# Side-chain swaps in an antibody Fv modelled against Psb28

The target is the photosystem II reaction center Psb28 protein from Ochrophyta, or possibly one domain of it: MVIQIQLIEGKKETTIPLIKLTKSKNKQTGTATFVFIKPKTLMEKFSLKSITGVHLLWNNKKIVTNEVDLLFSEGQPFLVRALFIFKNPKEWFEFFSFMNAYSKETGFLISFHLINQEN

The starting binder is an antibody Fv with these variable domains: VH: EVQLVESGGGVVQPGGSLRLSCAASGFTISDYLMHWVRQAPGKGLEWVSVIAGDEDETYYADSVKGRFSISRDDSKNSLYLQMNSLRTEDTALYYCAKQEYGFDESSGRFIWAIDVWGQGTTVTVSS VL: QSVLTQPPSASGTPGQRVTISCSGSSSNIGYNLINWYQQLPGTAPKLLIYSDDQRPSGVPDRFSGSKSGTSASLAISGLQSEDEADYYCAAQDSNLRDVFGGGTKLTVL

Computed backbone of the complex, before any changes:
Amino acid sequence: MVIQIQLIEGKKETTIPLIKLTKSKNKQTGTATFVFIKPKTLMEKFSLKSITGVHLLWNNKKIVTNEVDLLFSEGQPFLVRALFIFKNPKEWFEFFSFMNAYSKETGFLISFHLINQEN
Amino acid sequence: EVQLVESGGGVVQPGGSLRLSCAASGFTISDYLMHWVRQAPGKGLEWVSVIAGDEDETYYADSVKGRFSISRDDSKNSLYLQMNSLRTEDTALYYCAKQEYGFDESSGRFIWAIDVWGQGTTVTVSS
Amino acid sequence: QSVLTQPPSASGTPGQRVTISCSGSSSNIGYNLINWYQQLPGTAPKLLIYSDDQRPSGVPDRFSGSKSGTSASLAISGLQSEDEADYYCAAQDSNLRDVFGGGTKLTVL
């Protein structure tokens, strides 16, 4: 329906994630790691049990990962890390389709802020 | 240097068979999506087939499905197109093509496109 | 239907700006990355624009791509005689099948 990311089902997350991509040696498989620093939907008074995964939504399609870690500082959630695993080129195709749509919708250039944020 | 060199084209009669080869150099063929694309004389580009993934996933244009078979030999770094039951409308220049998919650091955008083409090999099917 | 429609021809004079359209549907153009290929006479195609609007290294900035709704567009500013070529838009579906437009022959007058 719309182009968005959800950390809590039904709630649009407006915090732009840091994204790191990896590819395997054969370049057919890989991962995307999304890092949300103080994501806005988690800074609301929602229960952390409402997080059931990270959803990438676009054009009546979705990609979901349940590989999600929450990191806390001083007893408060401050970082969400999500791992997306792509097993084949068709899964890469869907992910690139989402990223293209998301970048255009948000006005955010992925390469400027997302790829160079490696630790 | 990245290169694709097609061979195996020729003249055959309708109903005949032909096997095209494409030797790749400068990259490992199994790391990429590999395509055959054809161009009939005076006509536009027509996608024929793709092979992808470690499991050799294959897809075909409807016009060739059941007659053409794409394959890959990783030990020879080569792509093949087996063409059976050839028809006059299969007459074309056949290109081998490499598809990049990944992140382009210079633009900061994802790439999902054929980035390298061979020079093609001609197939003529004449009755 | 997964059909990309281009005008069969376009023309311009040196120094002009010309635009080549590529029309489709929301299911092919709206959802997918659009690429453009240039084919000079007697040569193999080469990638001109990828991901709707990005230029590969070595492609002059007078070539630009755009996409809106069910339509994509290639623009060539400062037209030169060497730009005389065939131009193809292309998309790929979720089964990794490519679709090419019918091609546009650009004539530089």
């Amino acid at each position: 329906m719309v182009i968005q990311i959800q950390l809590i089902e039904g709630k649009k997350e407006t915090t732009i994630p840091l994204i790191k991509l990896t590819k395997s040696k054969n370049k057919q498989t890989g991962t995307a790691t999304f890092v949300f620093i103080k994501p806005k939907t988690l800074m609301e008074k929602f229960s952390l049990k409402s997080i059931t995964g990270v959803h990438l939504l676009w054009n009546n399609k979705k990609i979901v990962t349940n590989e999600v870690d929450l990191l806390f500082s001083e007893g408060q959630p401050f970082l969400v890390r999500a791992l997306f695993i792509f097993k084949n080129p068709k899964e890469w195709f869907e992910f690139f389709s989402f990223m293209n749509a998301y970048s255009k919708e948000t006005g955010f250039l992925i390469s400027f802020h997302l790829i160079n944020q490696e630790n | 240097e990245v290169q694709l060199v097609e061979s195996g084209g020729g003249v055959v009669q309708p109903g005949g068979s032909l096997r095209l080869s494409c030797a790749a150099s400068g990259f490992t063929i199994s790391d990429y999506l590999m395509h055959w694309v054809r161009q009939a004389p005076g006509k536009g580009l027509e996608w024929v087939s793709v092979i992808a993934g470690d499991e050799d996933e294959t897809y075909y244009a409807d016009s060739v499905k059941g007659r053409f078979s794409i394959s890959r030999d990783d030990s020879k770094n080569s792509l093949y197109l087996q063409m059976n039951s050839l028809r006059t409308e299969d007459t074309a220049l056949y290109y081998c093509a490499k598809q990049e998919y990944g992140f382009d650091e210079s633009s900061g955008r994802f790439i999902w496109a054929i980035d390298v083409w061979g020079q093609g090999t001609t197939v003529t099917v004449s009755s | 239907q997964s059909v990309l429609t281009q005008p069969p021809s376009a023309s311009g004079t040196p120094g002009q700006r010309v635009t080549i359209s590529c029309s489709g549907s929301s299911s092919n153009i709206g959802y997918n990355l659009i690429n453009w290929y240039q084919q000079l006479p007697g040569t193999a195609p080469k990638l001109l624009i990828y991901s709707d609007d990005q230029r590969p290294s070595g492609v002059p900035d007078r070539f630009s791509g755009s996409k809106s709704g069910t339509s994509a567009s290639l623009a060539i500013s400062g037209l030169q005689s060497e730009d005389e070529a065939d131009y193809y838009c292309a998309a790929q579906d979720s089964n990794l099948r490519d679709v090419f437009g019918g091609g546009t022959k650009l004539t530089v007058l």

The site is largely helical, with Pro89, Trp92, Phe93, Phe96 and Met99 forming a hydrophobic surface alongside the polar Lys90, Asn100 and Lys104. Strand and loop residues complete it, notably Leu21, Lys25 to Gln28, Trp58, Asn59 and Lys61.

Binder residues are marked HC (heavy chain) or LC (light chain), unmarked residues belong to the target, and numbering is sequential along each chain. All structures and binding effects described here are computed, not measured. Each variant is compared with the parent sequence, the best design up to that point.

## HC Tyr101Asn and LC Asp98Tyr

Following HC Tyr101Asn and LC Asp98Tyr, the target is predicted to be bound less well than by the parent sequence. In CDR-H3, HC Tyr101 packs against Pro89 and Phe96 and hydrogen-bonds with Lys23, Lys27 and Gln28, whereas LC Asp98, in CDR-L3, has no stable contact. Asparagine lacks the ring's reach, but the variant has no reliable pose in which to test that explanation.

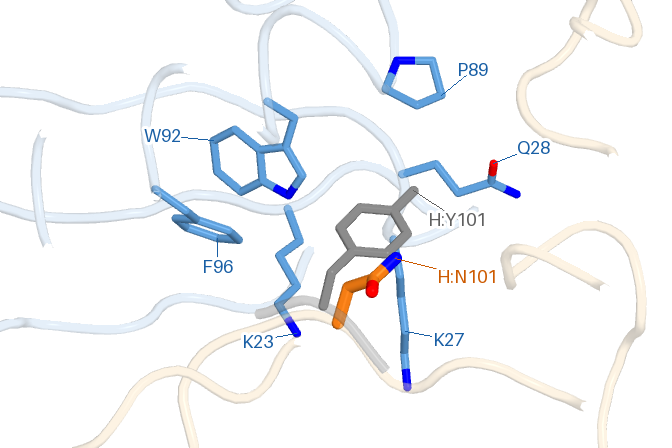
HC Tyr101Asn is shown near Lys23, Lys27, Gln28, Pro89 and Phe96, with the old side chain gray, the new one orange and target residues blue. Each close-up shows one of several predicted models, with close polar atoms joined by dashes; the description keeps to bonds found in a majority of the models.

## HC Tyr101Phe, LC Tyr31Asp and LC Ser94Pro

If we introduce HC Tyr101Phe, LC Tyr31Asp and LC Ser94Pro, we see looser predicted binding. Phenylalanine keeps the ring but lacks the hydroxyl. In the parent sequence, LC Tyr31 of CDR-L1 rests on Asn59 and makes a backbone hydrogen bond with Ser97, while LC Ser94 of CDR-L3 meets Phe93. No dependable pose emerges, and the three effects cannot be separated.

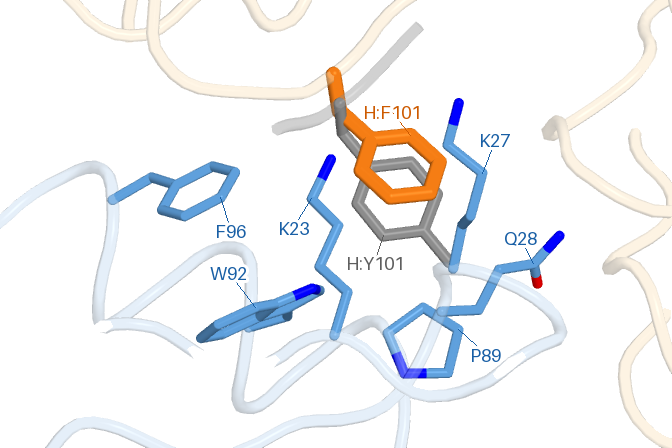
HC Tyr101Phe is shown with Lys27, Gln28, Pro89 and Phe96.

## HC Tyr101Gly and LC Asp93Val

If HC Tyr101Gly and LC Asp93Val are introduced, binding is expected to weaken. Glycine removes the tyrosine side chain entirely, and valine replaces a CDR-L3 acid that only grazes Phe93. The complex cannot be modelled with confidence, and either swap could be responsible.

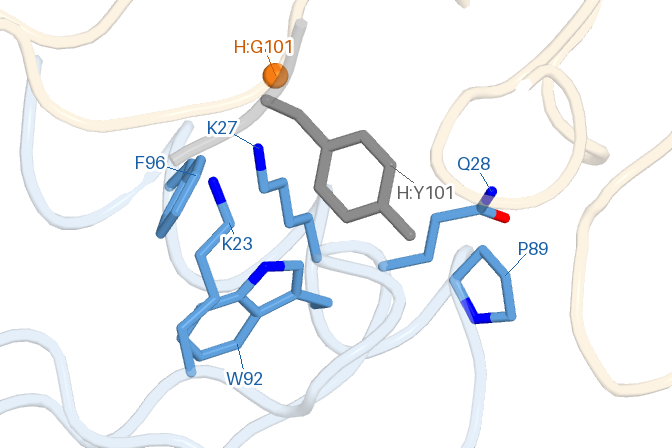
HC Tyr101Gly is shown with Lys23, Gln28, Pro89 and Phe96.

## HC Gly53Ser and LC Tyr31Thr

If the binder undergoes HC Gly53Ser and LC Tyr31Thr, its complex is predicted to form less readily. HC Gly53, in CDR-H2, makes a backbone hydrogen bond with Gln28 that an added side chain might disturb. Threonine offers Asn59 less surface than LC Tyr31 does. Both explanations are tentative because the pose is uncertain.

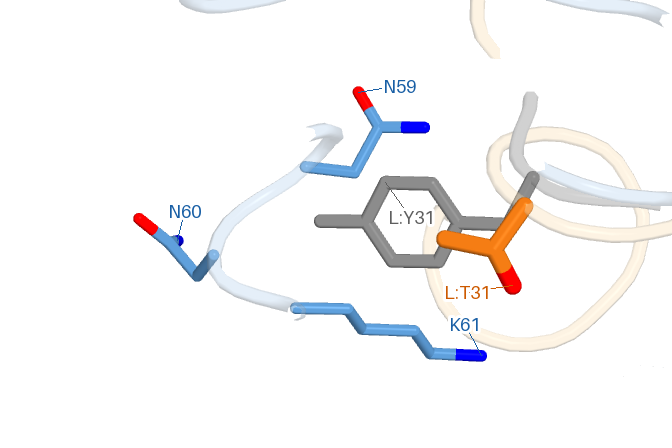
LC Tyr31Thr is shown beside Asn59, Asn60 and Lys61.

## HC Gly102Leu

Following HC Gly102Leu, the target is expected to be bound less well. This CDR-H3 glycine only brushes Lys23 and Phe96, and the leucine variant has no trustworthy pose. The loop may lack room for leucine, or may need a backbone conformation that glycine permits. The starting design remains the parent sequence.

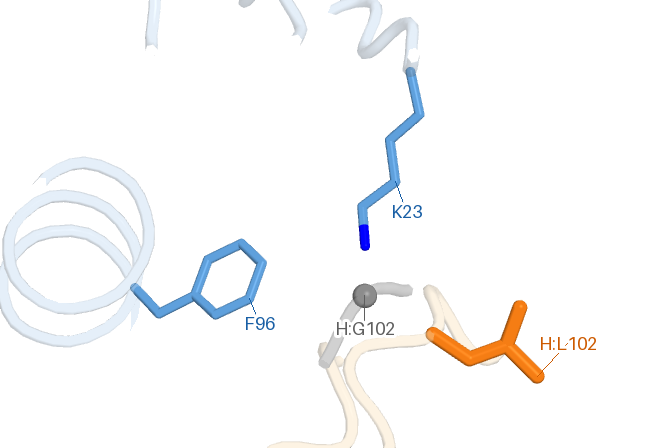
HC Gly102Leu is shown near Lys23 and Phe96, with the variant laid onto the earlier design's pose.

## HC Ala52Tyr and HC Tyr101Gly

If we introduce HC Ala52Tyr and HC Tyr101Gly, the model predicts tighter binding, and both swaps enter the parent sequence. In CDR-H2, HC Tyr52 packs against Pro89, which alanine scarcely reaches. HC Gly101 gives up the old tyrosine's hydrogen bonds and packing. Nearby, HC Tyr32 trades its hydrogen bond to Lys27 for packing, HC Leu33 gains Gln28, and HC Asp54 loses its bond to Asn26.

Aromatic rings pack well against proline, so the new tyrosine plausibly takes over from the old one at Pro89. That would fit the poorer result of HC Tyr101Gly with LC Asp93Val, although neither swap is tested alone.

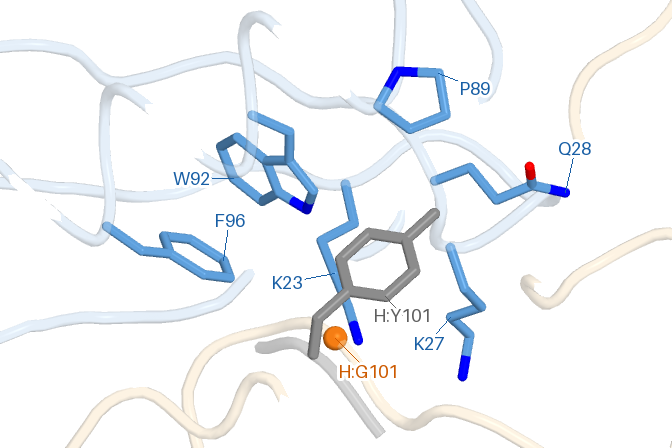
HC Tyr101Gly is shown with Lys23, Lys27, Pro89 and Phe96.

## HC Phe110Met and LC Leu96Met

If HC Phe110Met and LC Leu96Met are introduced, predicted binding weakens. HC Phe110, in CDR-H3, lies against Leu21, Phe96 and Met99, and methionine exchanges Leu21 for Phe95. LC Met96, in CDR-L3, keeps the leucine's contacts with Pro89, Lys90 and Phe93, but HC Tyr59 and LC Asn95 lose their hydrogen bonds to Lys90. The cost may lie in those bonds or in replacing a rigid ring with a flexible chain.

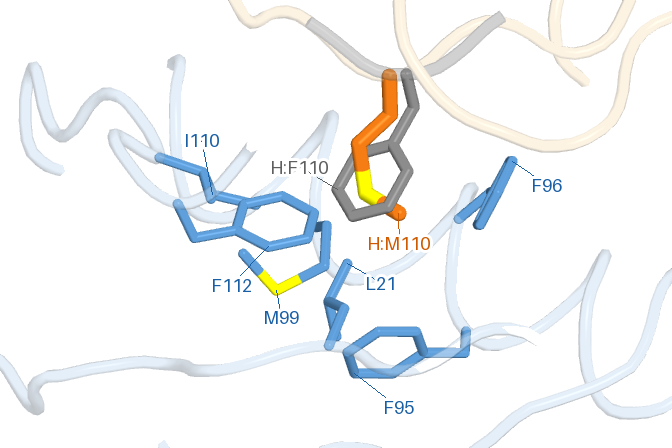
HC Phe110Met is shown among Leu21, Phe95, Phe96 and Met99.

## HC Ser30Thr, HC Tyr52Gln and HC Phe110Leu

If the binder undergoes HC Ser30Thr, HC Tyr52Gln and HC Phe110Leu, its complex is predicted to form far less readily. The first swap adds a methyl group where CDR-H1 makes a backbone hydrogen bond with Gln28. The others remove the rings facing Pro89 and the patch around Phe96. Lost aromatic packing is a reasonable inference, though no reliable pose supports it.

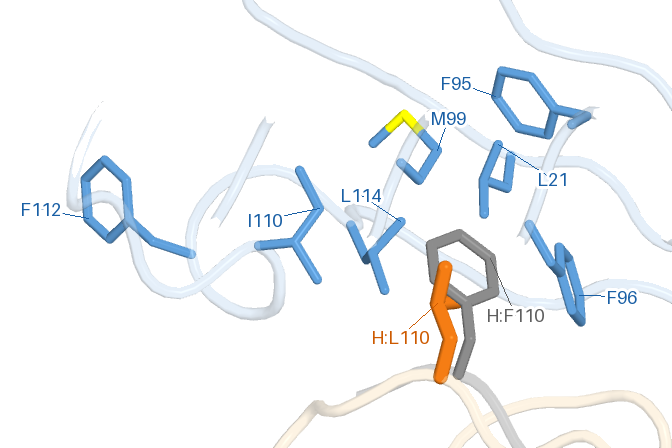
HC Phe110Leu is shown with Leu21, Phe96, Met99 and Ile110.

## LC Leu33Ile

Following LC Leu33Ile, the target is predicted to be bound better, and the swap is carried forward. This CDR-L1 residue keeps Phe96 and Asn100 and adds Ser97, suggesting that isoleucine's branching near the backbone fits the helix more closely.

Other contacts also change. HC Tyr52 packs on Lys90, HC Glu57 forms a salt bridge with that lysine, LC Tyr31 hydrogen-bonds to the Val2 backbone, and LC Lys67 is no longer close to the like-charged Lys104. HC Leu33 and HC Trp112 lose Pro89.

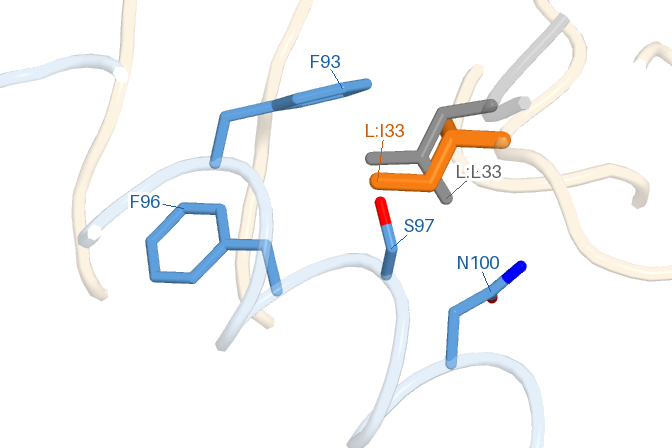
LC Leu33Ile is shown against Phe93, Phe96, Ser97 and Asn100.

## HC Glu57His and HC Gly108Thr

If we introduce HC Glu57His and HC Gly108Thr, we see much looser predicted binding. Histidine makes no stable contact in place of the CDR-H2 salt bridge to Lys90, and HC Tyr52 also leaves that lysine. HC Thr108 barely reaches Leu109, where glycine has no steady partner, and HC Arg109 comes close to the like-charged Lys104. Poorer charge pairing is a likely cause, although threonine may also distort CDR-H3.

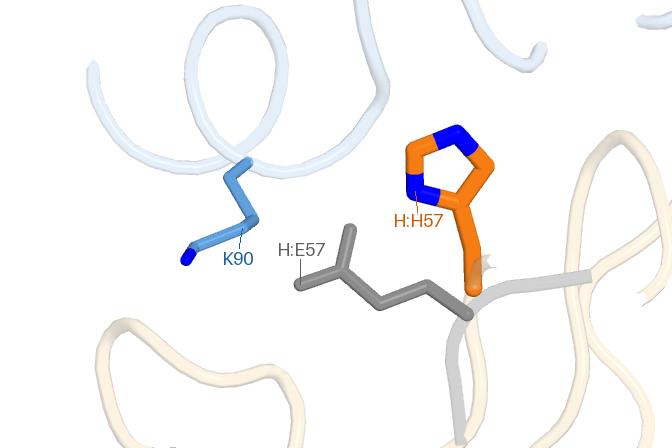
HC Glu57His is shown beside Lys90.

## HC Leu33Ser and LC Asp52Gly

If HC Leu33Ser and LC Asp52Gly are introduced, binding is expected to weaken sharply. HC Leu33, in CDR-H1, packs against Gln28. LC Asp52, in CDR-L2, hydrogen-bonds to Asn100 and forms a salt bridge with Lys104. Serine has little packing surface and glycine has no charge, so both sides of the site probably suffer, but the pose is too uncertain to tell.

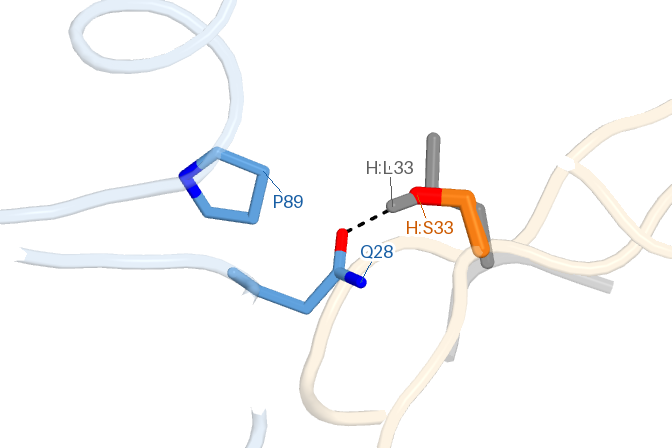
HC Leu33Ser is shown with Gln28 and Pro89.

## LC Tyr31Ile

If the binder undergoes LC Tyr31Ile, its complex is predicted to form less readily. The tyrosine now spans Met1, Ile3, Trp58 and Asn59 and hydrogen-bonds to the Val2 backbone. Isoleucine retains only Met1 and Asn59. In this pose, the shorter side chain apparently cannot bridge the target's N-terminus and Trp58.

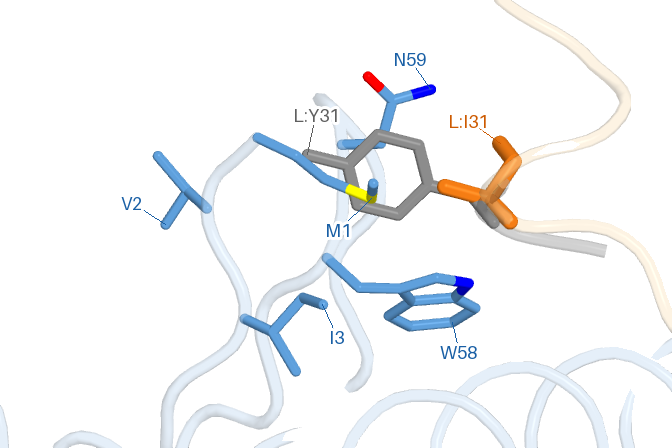
LC Tyr31Ile is shown with Met1, Val2, Ile3, Trp58 and Asn59.

## LC Ser94Arg

Following LC Ser94Arg, the target is expected to be bound less well. The serine by now only skims Lys90 and Glu94, and arginine grazes Lys90 without pairing with the glutamate. HC Asp31 gains packing on Lys27, but HC Tyr52 loses Lys90 and LC Tyr31 loses its bond to Val2. A bulky positive group near Lys90 may unsettle the interface.

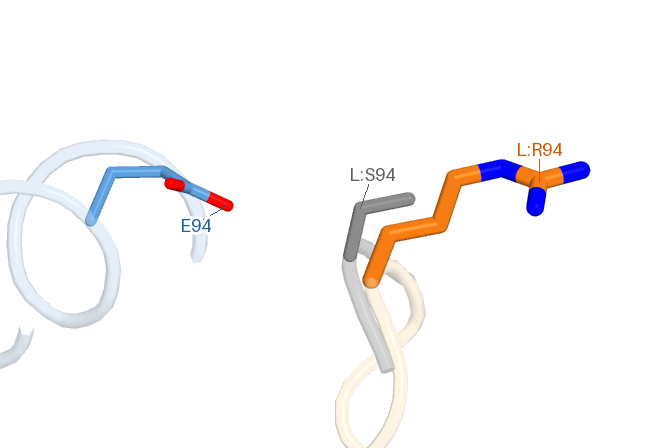
LC Ser94Arg is shown near Glu94.

## HC Tyr52Trp and HC Trp112Tyr

If we introduce HC Tyr52Trp and HC Trp112Tyr, the model predicts much looser binding. HC Trp112, in CDR-H3, covers Trp92, Phe93 and Phe96, whereas tyrosine reaches only Phe93. HC Trp52 keeps Pro89 but exchanges Lys90 for Asn88. The pose shifts, and HC Glu57 and HC Tyr59 lose their bonds to Lys90, although HC Asp31 gains a salt bridge with Lys27. Both swaps preserve aromatic character, so ring size and shape appear to matter.

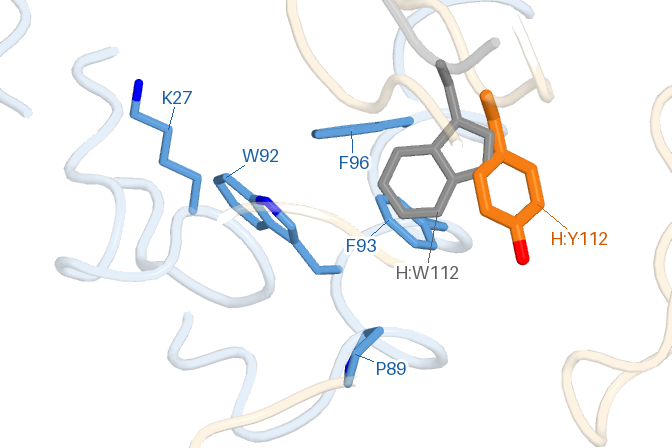
HC Trp112Tyr is shown with Pro89, Trp92, Phe93 and Phe96.

## LC Tyr31Asp

If LC Tyr31Asp is introduced, predicted binding weakens. Aspartate packs against Asn59 and hydrogen-bonds to it, but gives up Met1, Val2, Ile3 and Trp58. Elsewhere, LC Asp53 gains a salt bridge with Lys104 and HC Phe103 loses Leu114. The new polar contacts seem not to repay the lost hydrophobic packing.

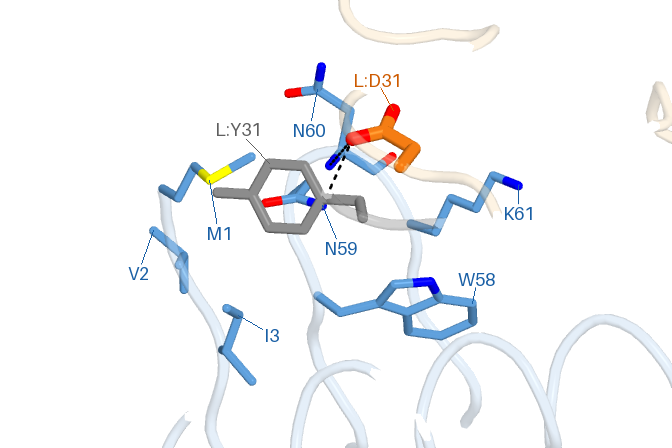
LC Tyr31Asp is shown with Met1, Ile3, Trp58 and Asn59.

## HC Gln99Met, HC Arg109Phe and LC Tyr31Ile

If the binder undergoes HC Gln99Met, HC Arg109Phe and LC Tyr31Ile, its complex is predicted to form more readily, and all three swaps join the parent sequence. In CDR-H3, neither HC Gln99 nor HC Met99 has a steady contact. HC Arg109 by now only brushes Leu109, whereas phenylalanine packs against Asn100 and Lys104 and removes a positive charge from a lysine-bearing region.

The pose shifts, and LC Ile31 packs on Trp58, Asn59 and Lys61, with a backbone hydrogen bond to Trp58. HC Leu33 regains Pro89 and HC Phe103 gains Ile110, while HC Tyr52 loses Lys90. Since LC Tyr31Ile alone is unfavorable, the gain presumably needs at least one of the HC swaps, but their shares are unresolved.

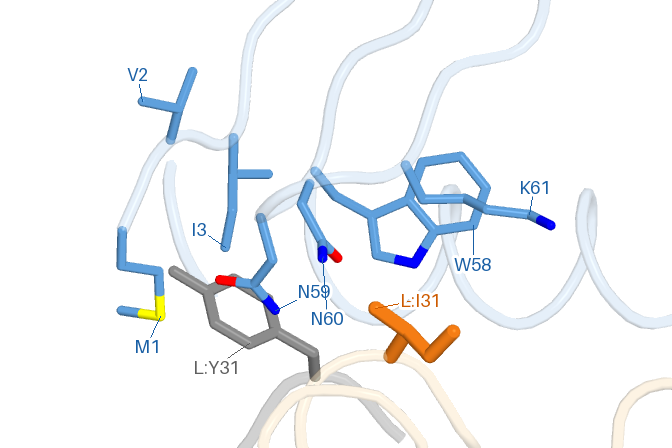
LC Tyr31Ile is shown with Met1, Trp58, Asn59 and Lys61.

## HC Phe109Leu, HC Ile111Arg and LC Ser51Asp

Following HC Phe109Leu, HC Ile111Arg and LC Ser51Asp, the target is predicted to be bound far less well, and the parent sequence stands. Leucine replaces the ring lying on Asn100 and Lys104. Arginine brings charge to a CDR-H3 position at the edge of Phe96, and aspartate alters a CDR-L2 residue that makes a backbone hydrogen bond with Lys104. Without a credible pose, the loss cannot be assigned.

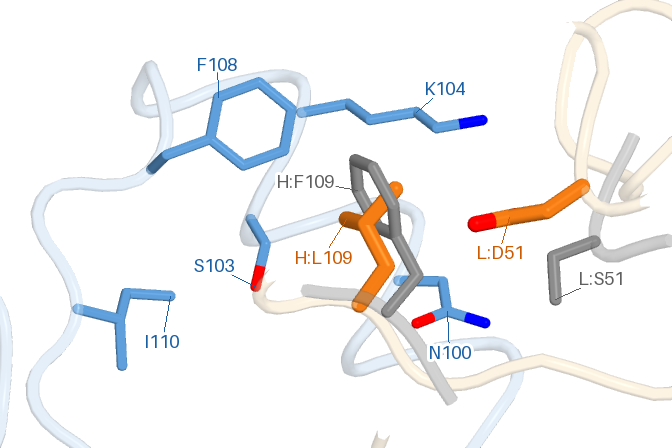
HC Phe109Leu and LC Ser51Asp are shown with Asn100, Ser103 and Lys104.

## The resulting design

The best design carries HC Ala52Tyr, HC Gln99Met, HC Tyr101Gly, HC Arg109Phe, LC Tyr31Ile and LC Leu33Ile. It is predicted to bind far better than the starting design, with a confidently modelled interface.

Its sequence is: VH: EVQLVESGGGVVQPGGSLRLSCAASGFTISDYLMHWVRQAPGKGLEWVSVIYGDEDETYYADSVKGRFSISRDDSKNSLYLQMNSLRTEDTALYYCAKMEGGFDESSGFFIWAIDVWGQGTTVTVSS VL: QSVLTQPPSASGTPGQRVTISCSGSSSNIGINIINWYQQLPGTAPKLLIYSDDQRPSGVPDRFSGSKSGTSASLAISGLQSEDEADYYCAAQDSNLRDVFGGGTKLTVL

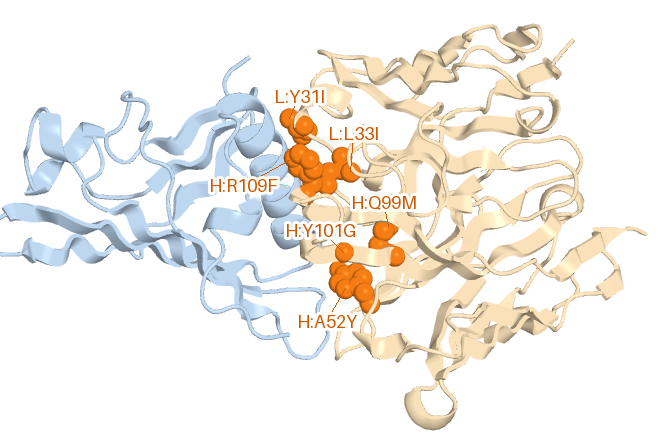
The final complex is shown with the target pale blue, the binder pale orange and the side chains that differ from the start as orange spheres.

## What the target asks of a binder

The predictions favor well-fitted hydrophobic side chains across the helical face. HC Trp112 covers Pro89, Phe93 and Phe96, HC Phe110 covers Leu21, Phe96, Met99 and Ile110, and HC Phe103 extends to Leu114. HC Tyr52, HC Leu33 and LC Leu96 surround Pro89, while HC Phe109 lies on Asn100 and Lys104. The clearest single gain is LC Ile33, which finally rests on Phe93, Phe96 and Ser97.

At the rim, the models favor acids opposite lysines, with LC Asp52 and LC Asp53 facing Lys104 and HC Asp31 facing Lys27. Backbone hydrogen bonds from HC Ser30, HC Tyr32 and HC Gly53 hold Gln28. Near Trp58, a hydrophobic or aromatic residue suits LC position 31, with the choice depending on the accompanying swaps.

The predictions argue against leucine at HC position 102, arginine at LC position 94 and aspartate at LC position 31. On the less direct evidence of combined swaps, they also disfavor shrinking the aromatic side chains at HC positions 109, 110 and 112, replacing HC Tyr52, or removing HC Glu57 or LC Asp52.